Nanobody variants against a Microvirga DUF6894 protein

The target was the DUF6894 domain-containing protein from Microvirga: MRCYFHLVNDQELLADSYGIEVTDLAMAHAEALRAIQELLQEDPALEHDLIGWSLVVADGAGKSLLSLPLGGSVQSDLASRLTSCLN

The starting nanobody, numbered sequentially rather than by an antibody scheme, was: QVQLVESGGALVQPGGSLRLSCAASGRTSDIGAVRWYRQAPGKEREWVAYIYRRFGLILYEDSVKGRFTISRDDARNTVYLQMNSLKPEDTAVYYCAANVRSGGEVYRYWGQGTQVTVSS

Co-folded model of the target and the binder:
Amino acid sequence: MRCYFHLVNDQELLADSYGIEVTDLAMAHAEALRAIQELLQEDPALEHDLIGWSLVVADGAGKSLLSLPLGGSVQSDLASRLTSCLN
Amino acid sequence: QVQLVESGGALVQPGGSLRLSCAASGRTSDIGAVRWYRQAPGKEREWVAYIYRRFGLILYEDSVKGRFTISRDDARNTVYLQMNSLKPEDTAVYYCAANVRSGGEVYRYWGQGTQVTVSS
């Protein structure tokens, strides 16, 4: 399935028009986590600037499959949401 | 290993445009995130633009939004920074950095930088 990786906050949408083919939702989640890690790694000022933003994984119809908040407690929230989505 | 070479820096007048290139060579298939940074004299290095090459995640620092555009050419293993409406405060050495995954670890490689000077 093809998934799109959008950045959103209360005021803005930065749309991913490219997307990537993934085998399942677990792969989409792993790609999202890697992208967030690489986005925020070694840039504390950027991590602060992205408080309130989320990475939203959507399908080709625009349906939200995952929402991953940037900064803070991303790992614990993602683990809970991933388990729910994979059922 | 990955090697990065920036090019395209020049002296331009305010309001001018430049396109910077970050050409990657070596084991480029494992490149994920690519960033542009800049460092002005006497200032700390700051991020400017970000692209995640596996899909279309793109981000800009607020002061460059609407003026700078990051893009890629995967066939040439090159990331670009199109800089329009340049201002004297954009004067800096511009660096690209690439994140490369190897053996489960993520490594960051840096180019040597290219000088951009915006002055009348």
């Amino acid at each position: 399935m093809r998934c799109y990786f959008h950045l959103v906050n209360d005021q803005e949408l930065l749309a991913d028009s490219y997307g990537i083919e993934v085998t399942d939702l677990a792969m989409a989640h792993a790609e999202a986590l890697r992208a967030i890690q690489e986005l925020l790694q070694e840039d504390p000022a950027l991590e602060h600037d992205l408080i309130g933003w989320s990475l939203v994984v959507a399908d080709g119809a625009g349906k939200s499959l995952l929402s991953l908040p940037l900064g803070g407690s991303v790992q614990s929230d993602l683990a809970s949401r991933l388990t729910s989505c994979l059922n | 290993q990955v090697q990065l070479v920036e090019s395209g820096g020049a002296l331009v007048q305010p309001g001018g445009s430049l396109r910077l290139s970050c050409a990657a060579s070596g084991r480029t298939s494992d490149i994920g995130a690519v960033r542009w940074y800049r460092q002005a004299p006497g200032k700390e290095r700051e991020w400017v633009a970000y692209i995640y090459r596996r899909f279309g995640l793109i981000l800009y620092e607020d002061s460059v939004k609407g003026r700078f555009t990051i893009s890629r050419d995967d066939a040439r293993n090159t990331v670009y920074l199109q800089m329009n409406s340049l201002k004297p405060e954009d004067t800096a050495v511009y660096y690209c950095a690439a994140n490369v995954r190897s053996g489960g670890e993520v490594y960051r490689y840096w180019g040597q930088g290219t000088q951009v000077t915006v002055s009348s």

All structures and binding outcomes here were computed, not measured.

1. The first candidate changed binder Arg54 to Phe in CDR2 and Arg101 to Tyr in CDR3. Arg54 had formed a salt bridge with target Glu31 and rested on Ile20, while Arg101 lay against the target's like-charged Arg34. Were the binder to take on both mutations, the predicted result would be a large loss of binding. No reliable pose emerged. Losing the salt bridge may have outweighed any relief of repulsion, though the mutations were not separated.

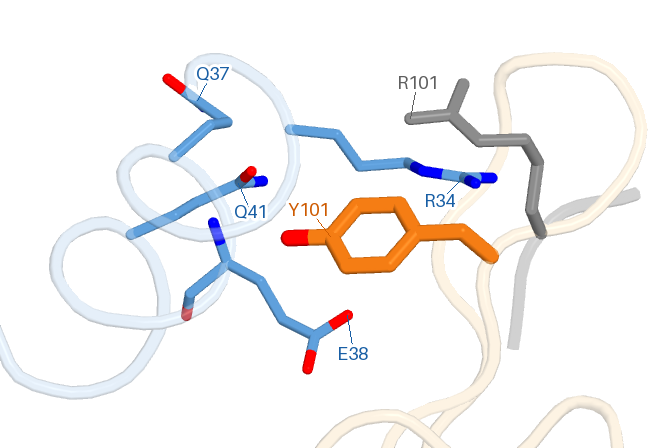
Arg101 to Tyr near target Arg34 and Glu38, with the old side chain gray, the new one orange and target residues blue. In every panel, a dashed line is a polar contact in that particular model; the description keeps to bonds found in a majority of the models.

2. Arg54 to Phe was next paired with Asn99 to Asp in CDR3. Arg54 had bridged to target Glu31, and Asn99 had grazed Glu38 and Gln41. With these mutations, the binder was predicted to grip the target far worse than the incumbent, still the starting design. It could not be placed with confidence. Both changes made the binder less positive, which probably suited this acidic surface poorly.

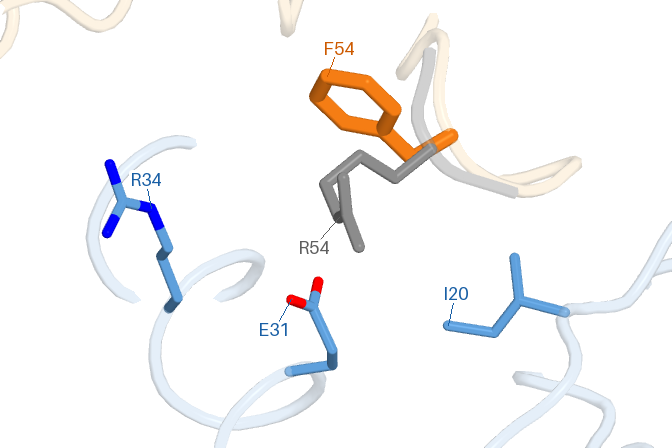
Arg54 to Phe beside target Ile20, Glu31 and Arg34.

3. This candidate combined Asp30 to Ser in CDR1 with Tyr52 to Trp in CDR2. Asp30 had made no lasting contact, whereas Tyr52 lay against target Ala35 and Glu38. Carrying both, the binder was computed to bind far worse than the incumbent, and its pose was uncertain. The larger indole may not have fitted against the helix, but an effect of Ser30 could not be excluded.

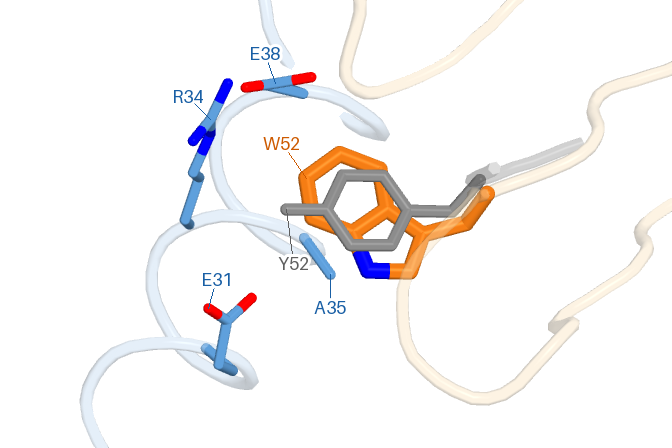
Tyr52 to Trp, overlaid on the incumbent's pose, near target Ala35 and Glu38.

4. Arg54 to Ser alone replaced the partner of target Glu31 and Ile20 with a short, neutral side chain. As I read the prediction, this was a large loss for binding. No dependable complex was modelled. Since serine added no bulk, the likely cost was the missing charge and reach of arginine, consistent with both Phe54 candidates.

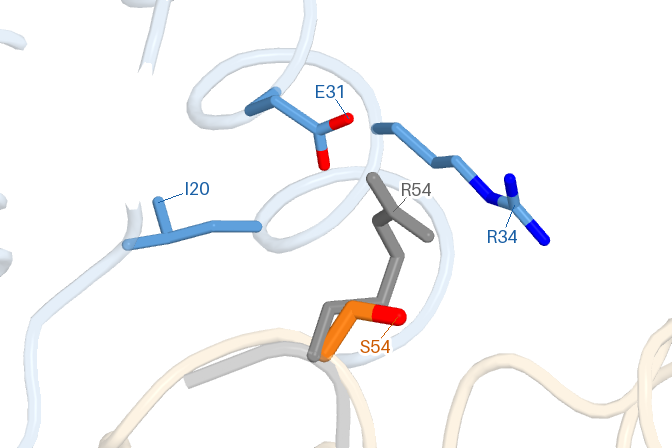
Arg54 to Ser, overlaid on the incumbent's pose, near target Ile20, Glu31 and Arg34.

5. Gly32 to Tyr in CDR1 came together with Arg101 to Tyr. Gly32 had only brushed target Glu38, and Arg101 had leaned on Arg34. Were the binder to adopt the pair, a steep drop in binding would be expected. Its placement was unresolved. The added rings might have crowded the same stretch of helix, but no contacts were available to assign the cause.

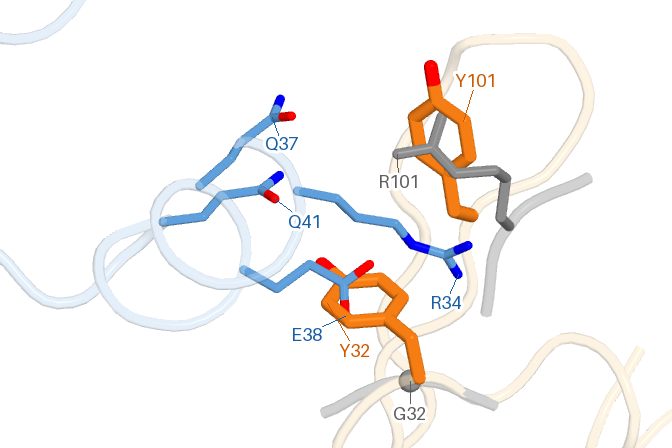
Gly32 to Tyr and Arg101 to Tyr, overlaid on the incumbent's pose, near target Arg34 and Glu38.

6. Phe55 to Leu altered a CDR2 residue nestled among target Phe5, Asp16, Gly19, Ile20 and Ala35. With leucine there, the binder's modelled grip was much worse, and no convincing pose was found. Leucine kept the hydrophobic character, so the pocket probably needed the size and flat face of the ring.

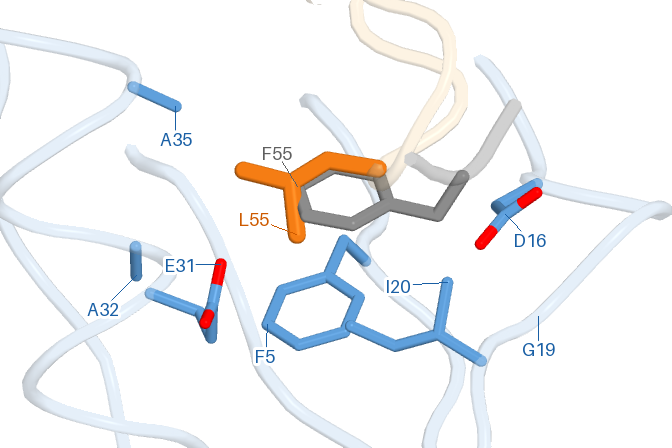
Phe55 to Leu among target Phe5, Asp16, Gly19, Ile20 and Ala35.

7. Tyr50 to Gln replaced the CDR2 ring that covered target Leu39. Carrying glutamine, the binder was predicted to bind far worse than the incumbent. It had no well-defined position on the target. A flexible, polar amide was presumably a poor cover for an exposed helical leucine.

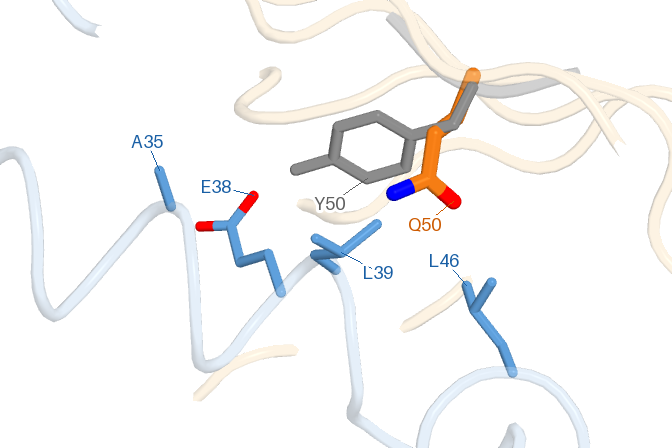
Tyr50 to Gln, overlaid on the incumbent's pose, near target Leu39 and Leu46.

8. Leu57 to Ile in CDR2 was combined with Asn99 to Arg. Leu57 had touched Leu7 on a target strand, and Asn99 had skimmed Glu38 and Gln41. To my eye, the computed outcome was a major loss for binding. The pose was too uncertain to interpret. Isoleucine's branching near the backbone could have disturbed the packing, or arginine could have been too long for its site.

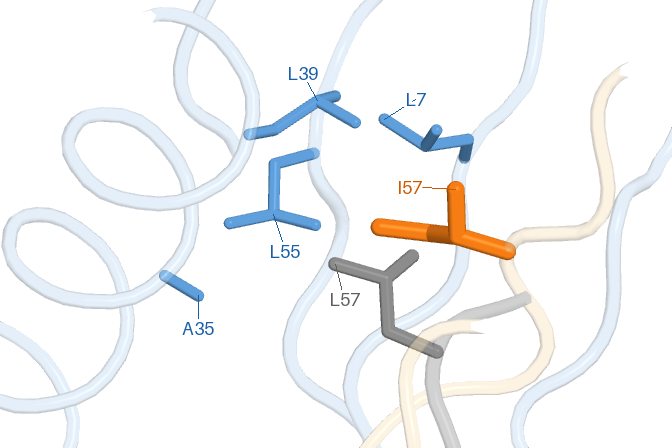
Leu57 to Ile near target Leu7, Ala35, Leu39 and Leu55.

9. Ala33 to Lys lengthened a CDR1 residue that sat against target Glu38 and hydrogen-bonded to it through the backbone. Were the binder to take on this lysine, predicted binding would fall sharply. No trustworthy pose resulted. Although the charge complemented the glutamate, there was probably too little room for a long side chain.

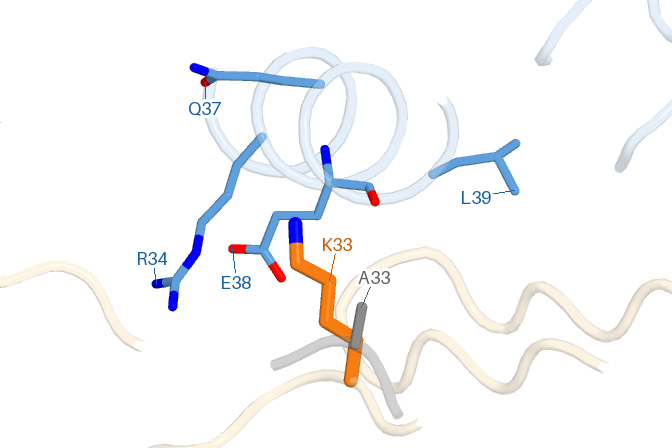
Ala33 to Lys, overlaid on the incumbent's pose, near target Arg34 and Glu38.

10. The next mutations were Arg35 to Lys in CDR1 and Leu59 to Asp in CDR2. Arg35 had paired with target Asp43 and hydrogen-bonded to the backbone of Glu38 and Leu39, while Leu59 sat among target Leu7, Leu39 and Leu50. With both, the binder was expected to grip far worse, and its orientation was unsettled. Either could have been responsible: lysine lacks arginine's spread of hydrogen-bond donors, and aspartate is costly to bury among leucines.

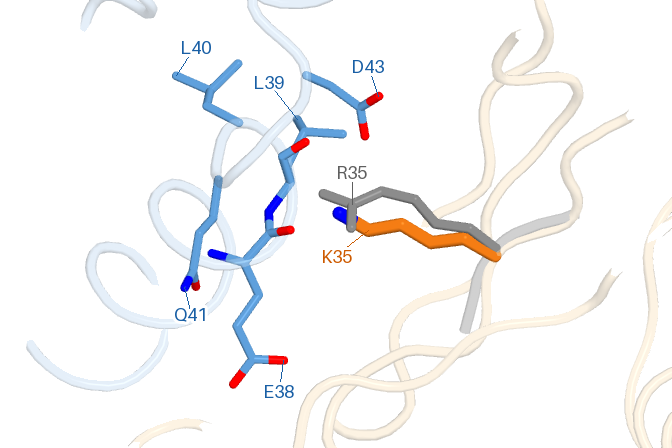
Arg35 to Lys, overlaid on the incumbent's pose, near target Glu38, Leu39 and Asp43.

11. Gly32 to Arg added a long, positive side chain where the binder had scarcely reached target Glu38. Carrying it, the binder was predicted to bind better than the incumbent, and took its place. Arg32 formed a salt bridge with Glu38, which apparently outweighed its closeness to target Arg34. Binder Phe55, Leu57 and Tyr60 gained packing on target Glu31, Ala35 and Leu14, respectively. Hydrogen bonds from binder Ala33 and Arg35 to Glu38, and from binder Tyr37 to Asp43, were lost.

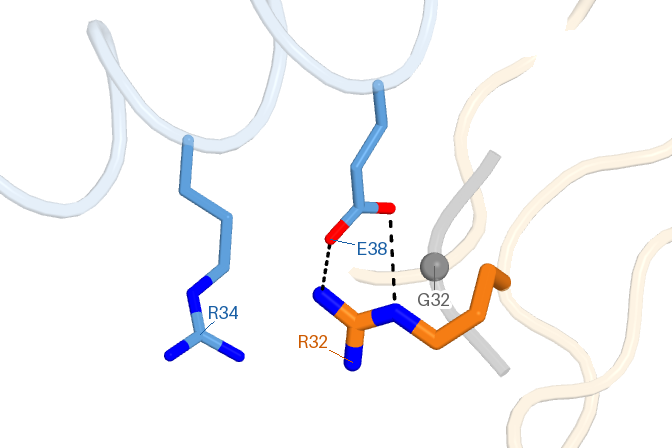
Gly32 to Arg beside target Arg34 and Glu38.

12. On the Arg32 background, CDR3 received Asn99 to Ser and Val106 to Tyr. In that design Asn99 rested against target Glu42, which Val106 only just reached. The way I saw it, the pair was a predicted gain for binding, and this candidate became the incumbent. Ser99 hydrogen-bonded to Glu42, while Tyr106 hydrogen-bonded to target Arg34 and Glu38 and lay across Glu38 and Gln41. Binder Arg35 also gained a salt bridge with Glu42. The richer polar network probably helped, though neither mutation could be credited alone.

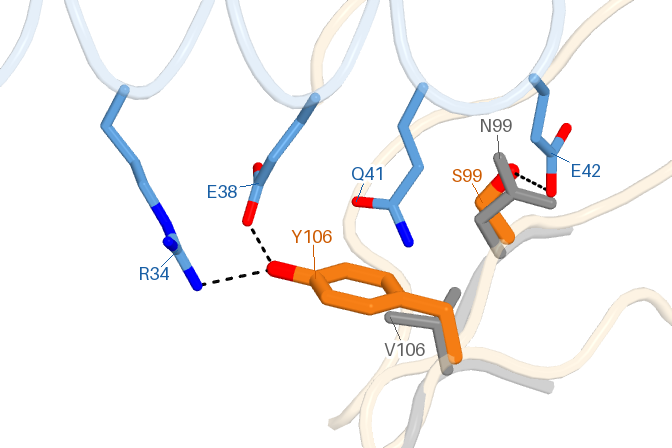
Asn99 to Ser and Val106 to Tyr with target Arg34, Glu38, Gln41 and Glu42.

13. Leu59 to His was tried with Tyr106 to Asp. Leu59 had contacted target Leu7, Leu39 and Leu50, and Tyr106 had engaged Arg34, Glu38 and Gln41. Were the incumbent to accept both, the computed result would be a large loss of binding. No credible pose remained. Histidine may have been too polar for the leucine patch, and aspartate may have been repelled by Glu38 as well as giving up the ring's packing.

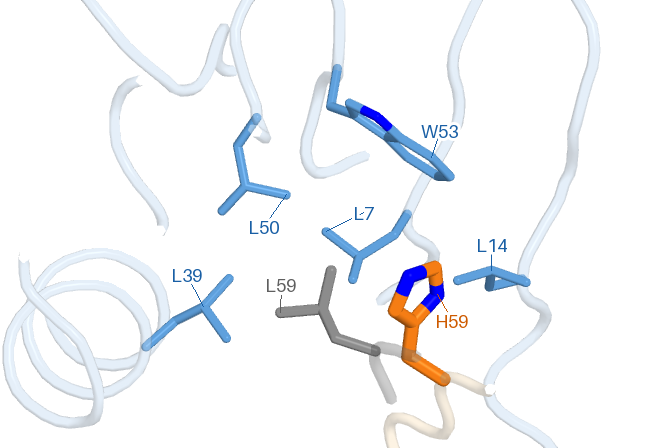
Leu59 to His among target Leu7, Leu14, Leu39, Leu50 and Trp53.

14. Ser99 to Gly was paired with Arg101 to Leu. Ser99 had hydrogen-bonded to target Glu42, and Arg101 had stood near the positive Arg34. With these changes, the binder's predicted grip was far worse than the incumbent's. Gly99 made no persistent contact, and Leu101 merely grazed target Glu38. The missing hydrogen bond, a looser loop or reduced positive charge could each have contributed, but the contacts alone did not explain so large a drop.

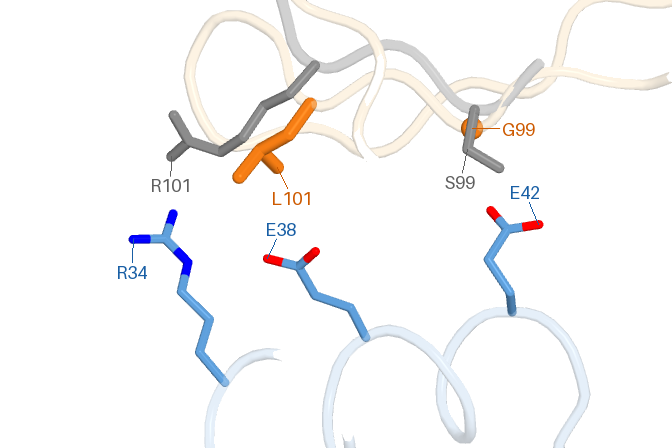
Ser99 to Gly and Arg101 to Leu near target Arg34, Glu38 and Glu42.

15. Gly56 to His changed a CDR2 residue whose backbone hydrogen-bonded to Asp16 in a target loop. Carrying histidine, the binder was modelled to bind worse than the incumbent. His56 kept that bond and added packing against target Asp16 and Tyr18, and binder Arg35 regained its bond to the Glu38 backbone. However, binder Phe55 lost its packing on target Gly19, as did framework Arg72 on Tyr18. The side chain may have displaced useful contacts or strained a turn suited to glycine.

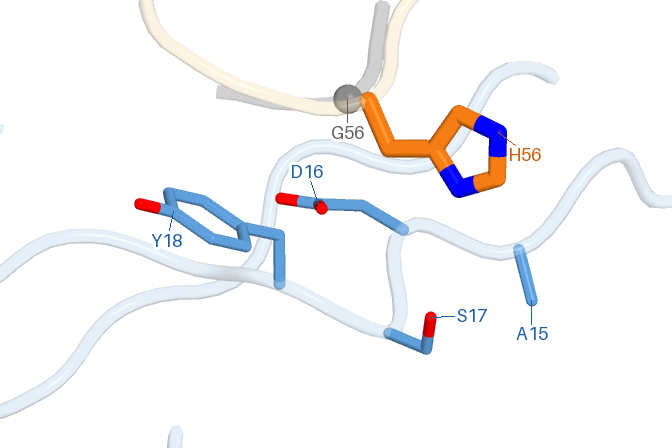
Gly56 to His beside target Ala15, Asp16, Ser17 and Tyr18.

16. Tyr50 to Val put a small hydrophobic residue in place of the ring lying on target Leu39. In my reading, this was a heavy loss for predicted binding. The binder could not be positioned reliably. Together with the glutamine result, this suggested that the site needed tyrosine's reach and broad surface, and that hydrophobicity alone was insufficient.

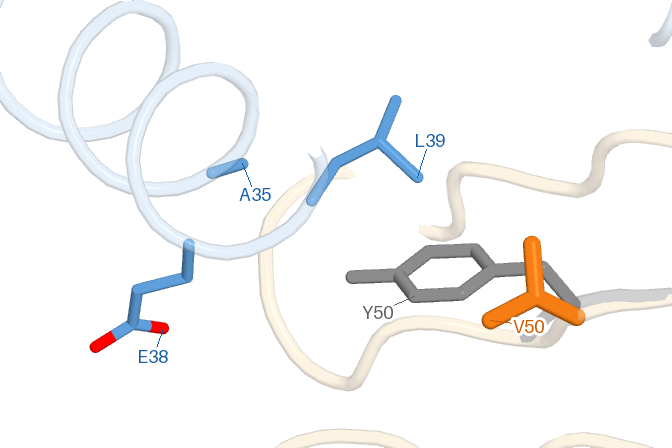
Tyr50 to Val, overlaid on the incumbent's pose, near target Ala35, Glu38 and Leu39.

17. Phe55 to Leu was tried again, now alongside Arg32, Ser99 and Tyr106. Here the ring had touched target Phe5, Gly19, Ile20, Glu31 and Ala35. Were the incumbent to take on leucine, the expected result would be a large loss of binding. Again no clear pose emerged, suggesting that the added contacts elsewhere could not compensate for an underfilled pocket.

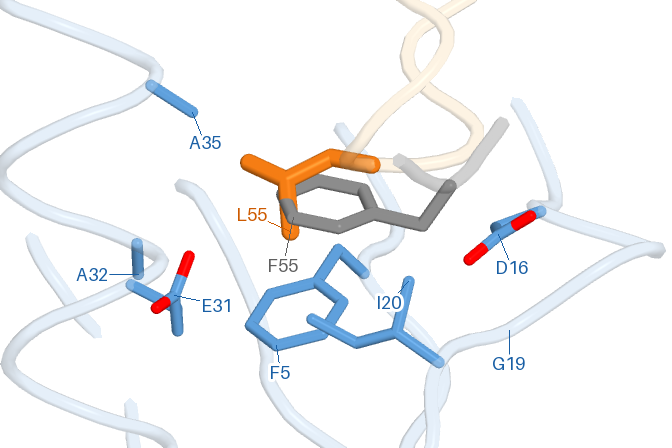
Phe55 to Leu among target Phe5, Gly19, Ile20, Glu31 and Ala35.

The best design overall was candidate 12, carrying Gly32 to Arg, Asn99 to Ser and Val106 to Tyr. It was predicted to bind far better than the start, with moderate confidence in its modelled interface.

Its sequence was: QVQLVESGGALVQPGGSLRLSCAASGRTSDIRAVRWYRQAPGKEREWVAYIYRRFGLILYEDSVKGRFTISRDDARNTVYLQMNSLKPEDTAVYYCAASVRSGGEYYRYWGQGTQVTVSS

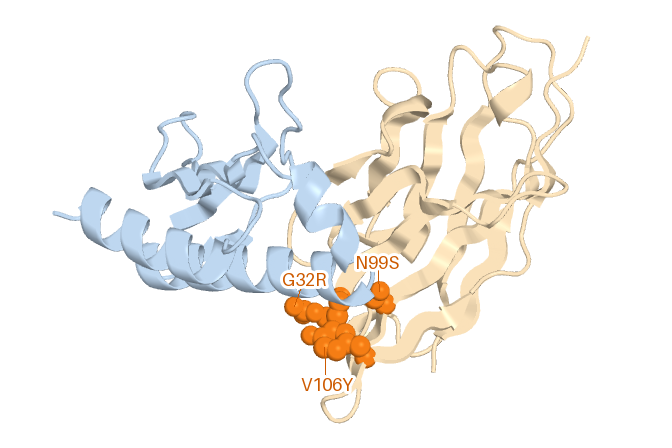
The final complex, with the target pale blue, the binder pale orange and the changed side chains Arg32, Ser99 and Tyr106 as orange spheres.

The predictions favored a binder with a close-fitting hydrophobic core in CDR2. That meant aromatic rings at position 55, against target Phe5, Ile20 and Ala35, and at position 50, over Leu39. Binder Tyr52, Leu57 and Leu59 completed the packing, although they were only ever changed alongside other residues.

Around that core, they favored positive charges and hydrogen-bond donors facing the target's acidic residues: binder Arg54 at Glu31, Arg32 at Glu38, Arg35 at Glu42 and Asp43, and, as a pair, a small hydroxyl side chain at position 99 and a tyrosine at 106. Binder Arg108 and Lys65 also bridged to target Glu42 and Glu12, respectively, but were never varied.

The predictions argued against shrinking the binder's rings at 50 and 55, removing Arg54, or putting large side chains at Ala33 and Gly56. Less directly, paired mutations argued against polar residues at 59 and against replacing Arg101, despite its nearness to target Arg34. Added positive charge was favored only where the side chain appeared to have room to reach an acidic partner.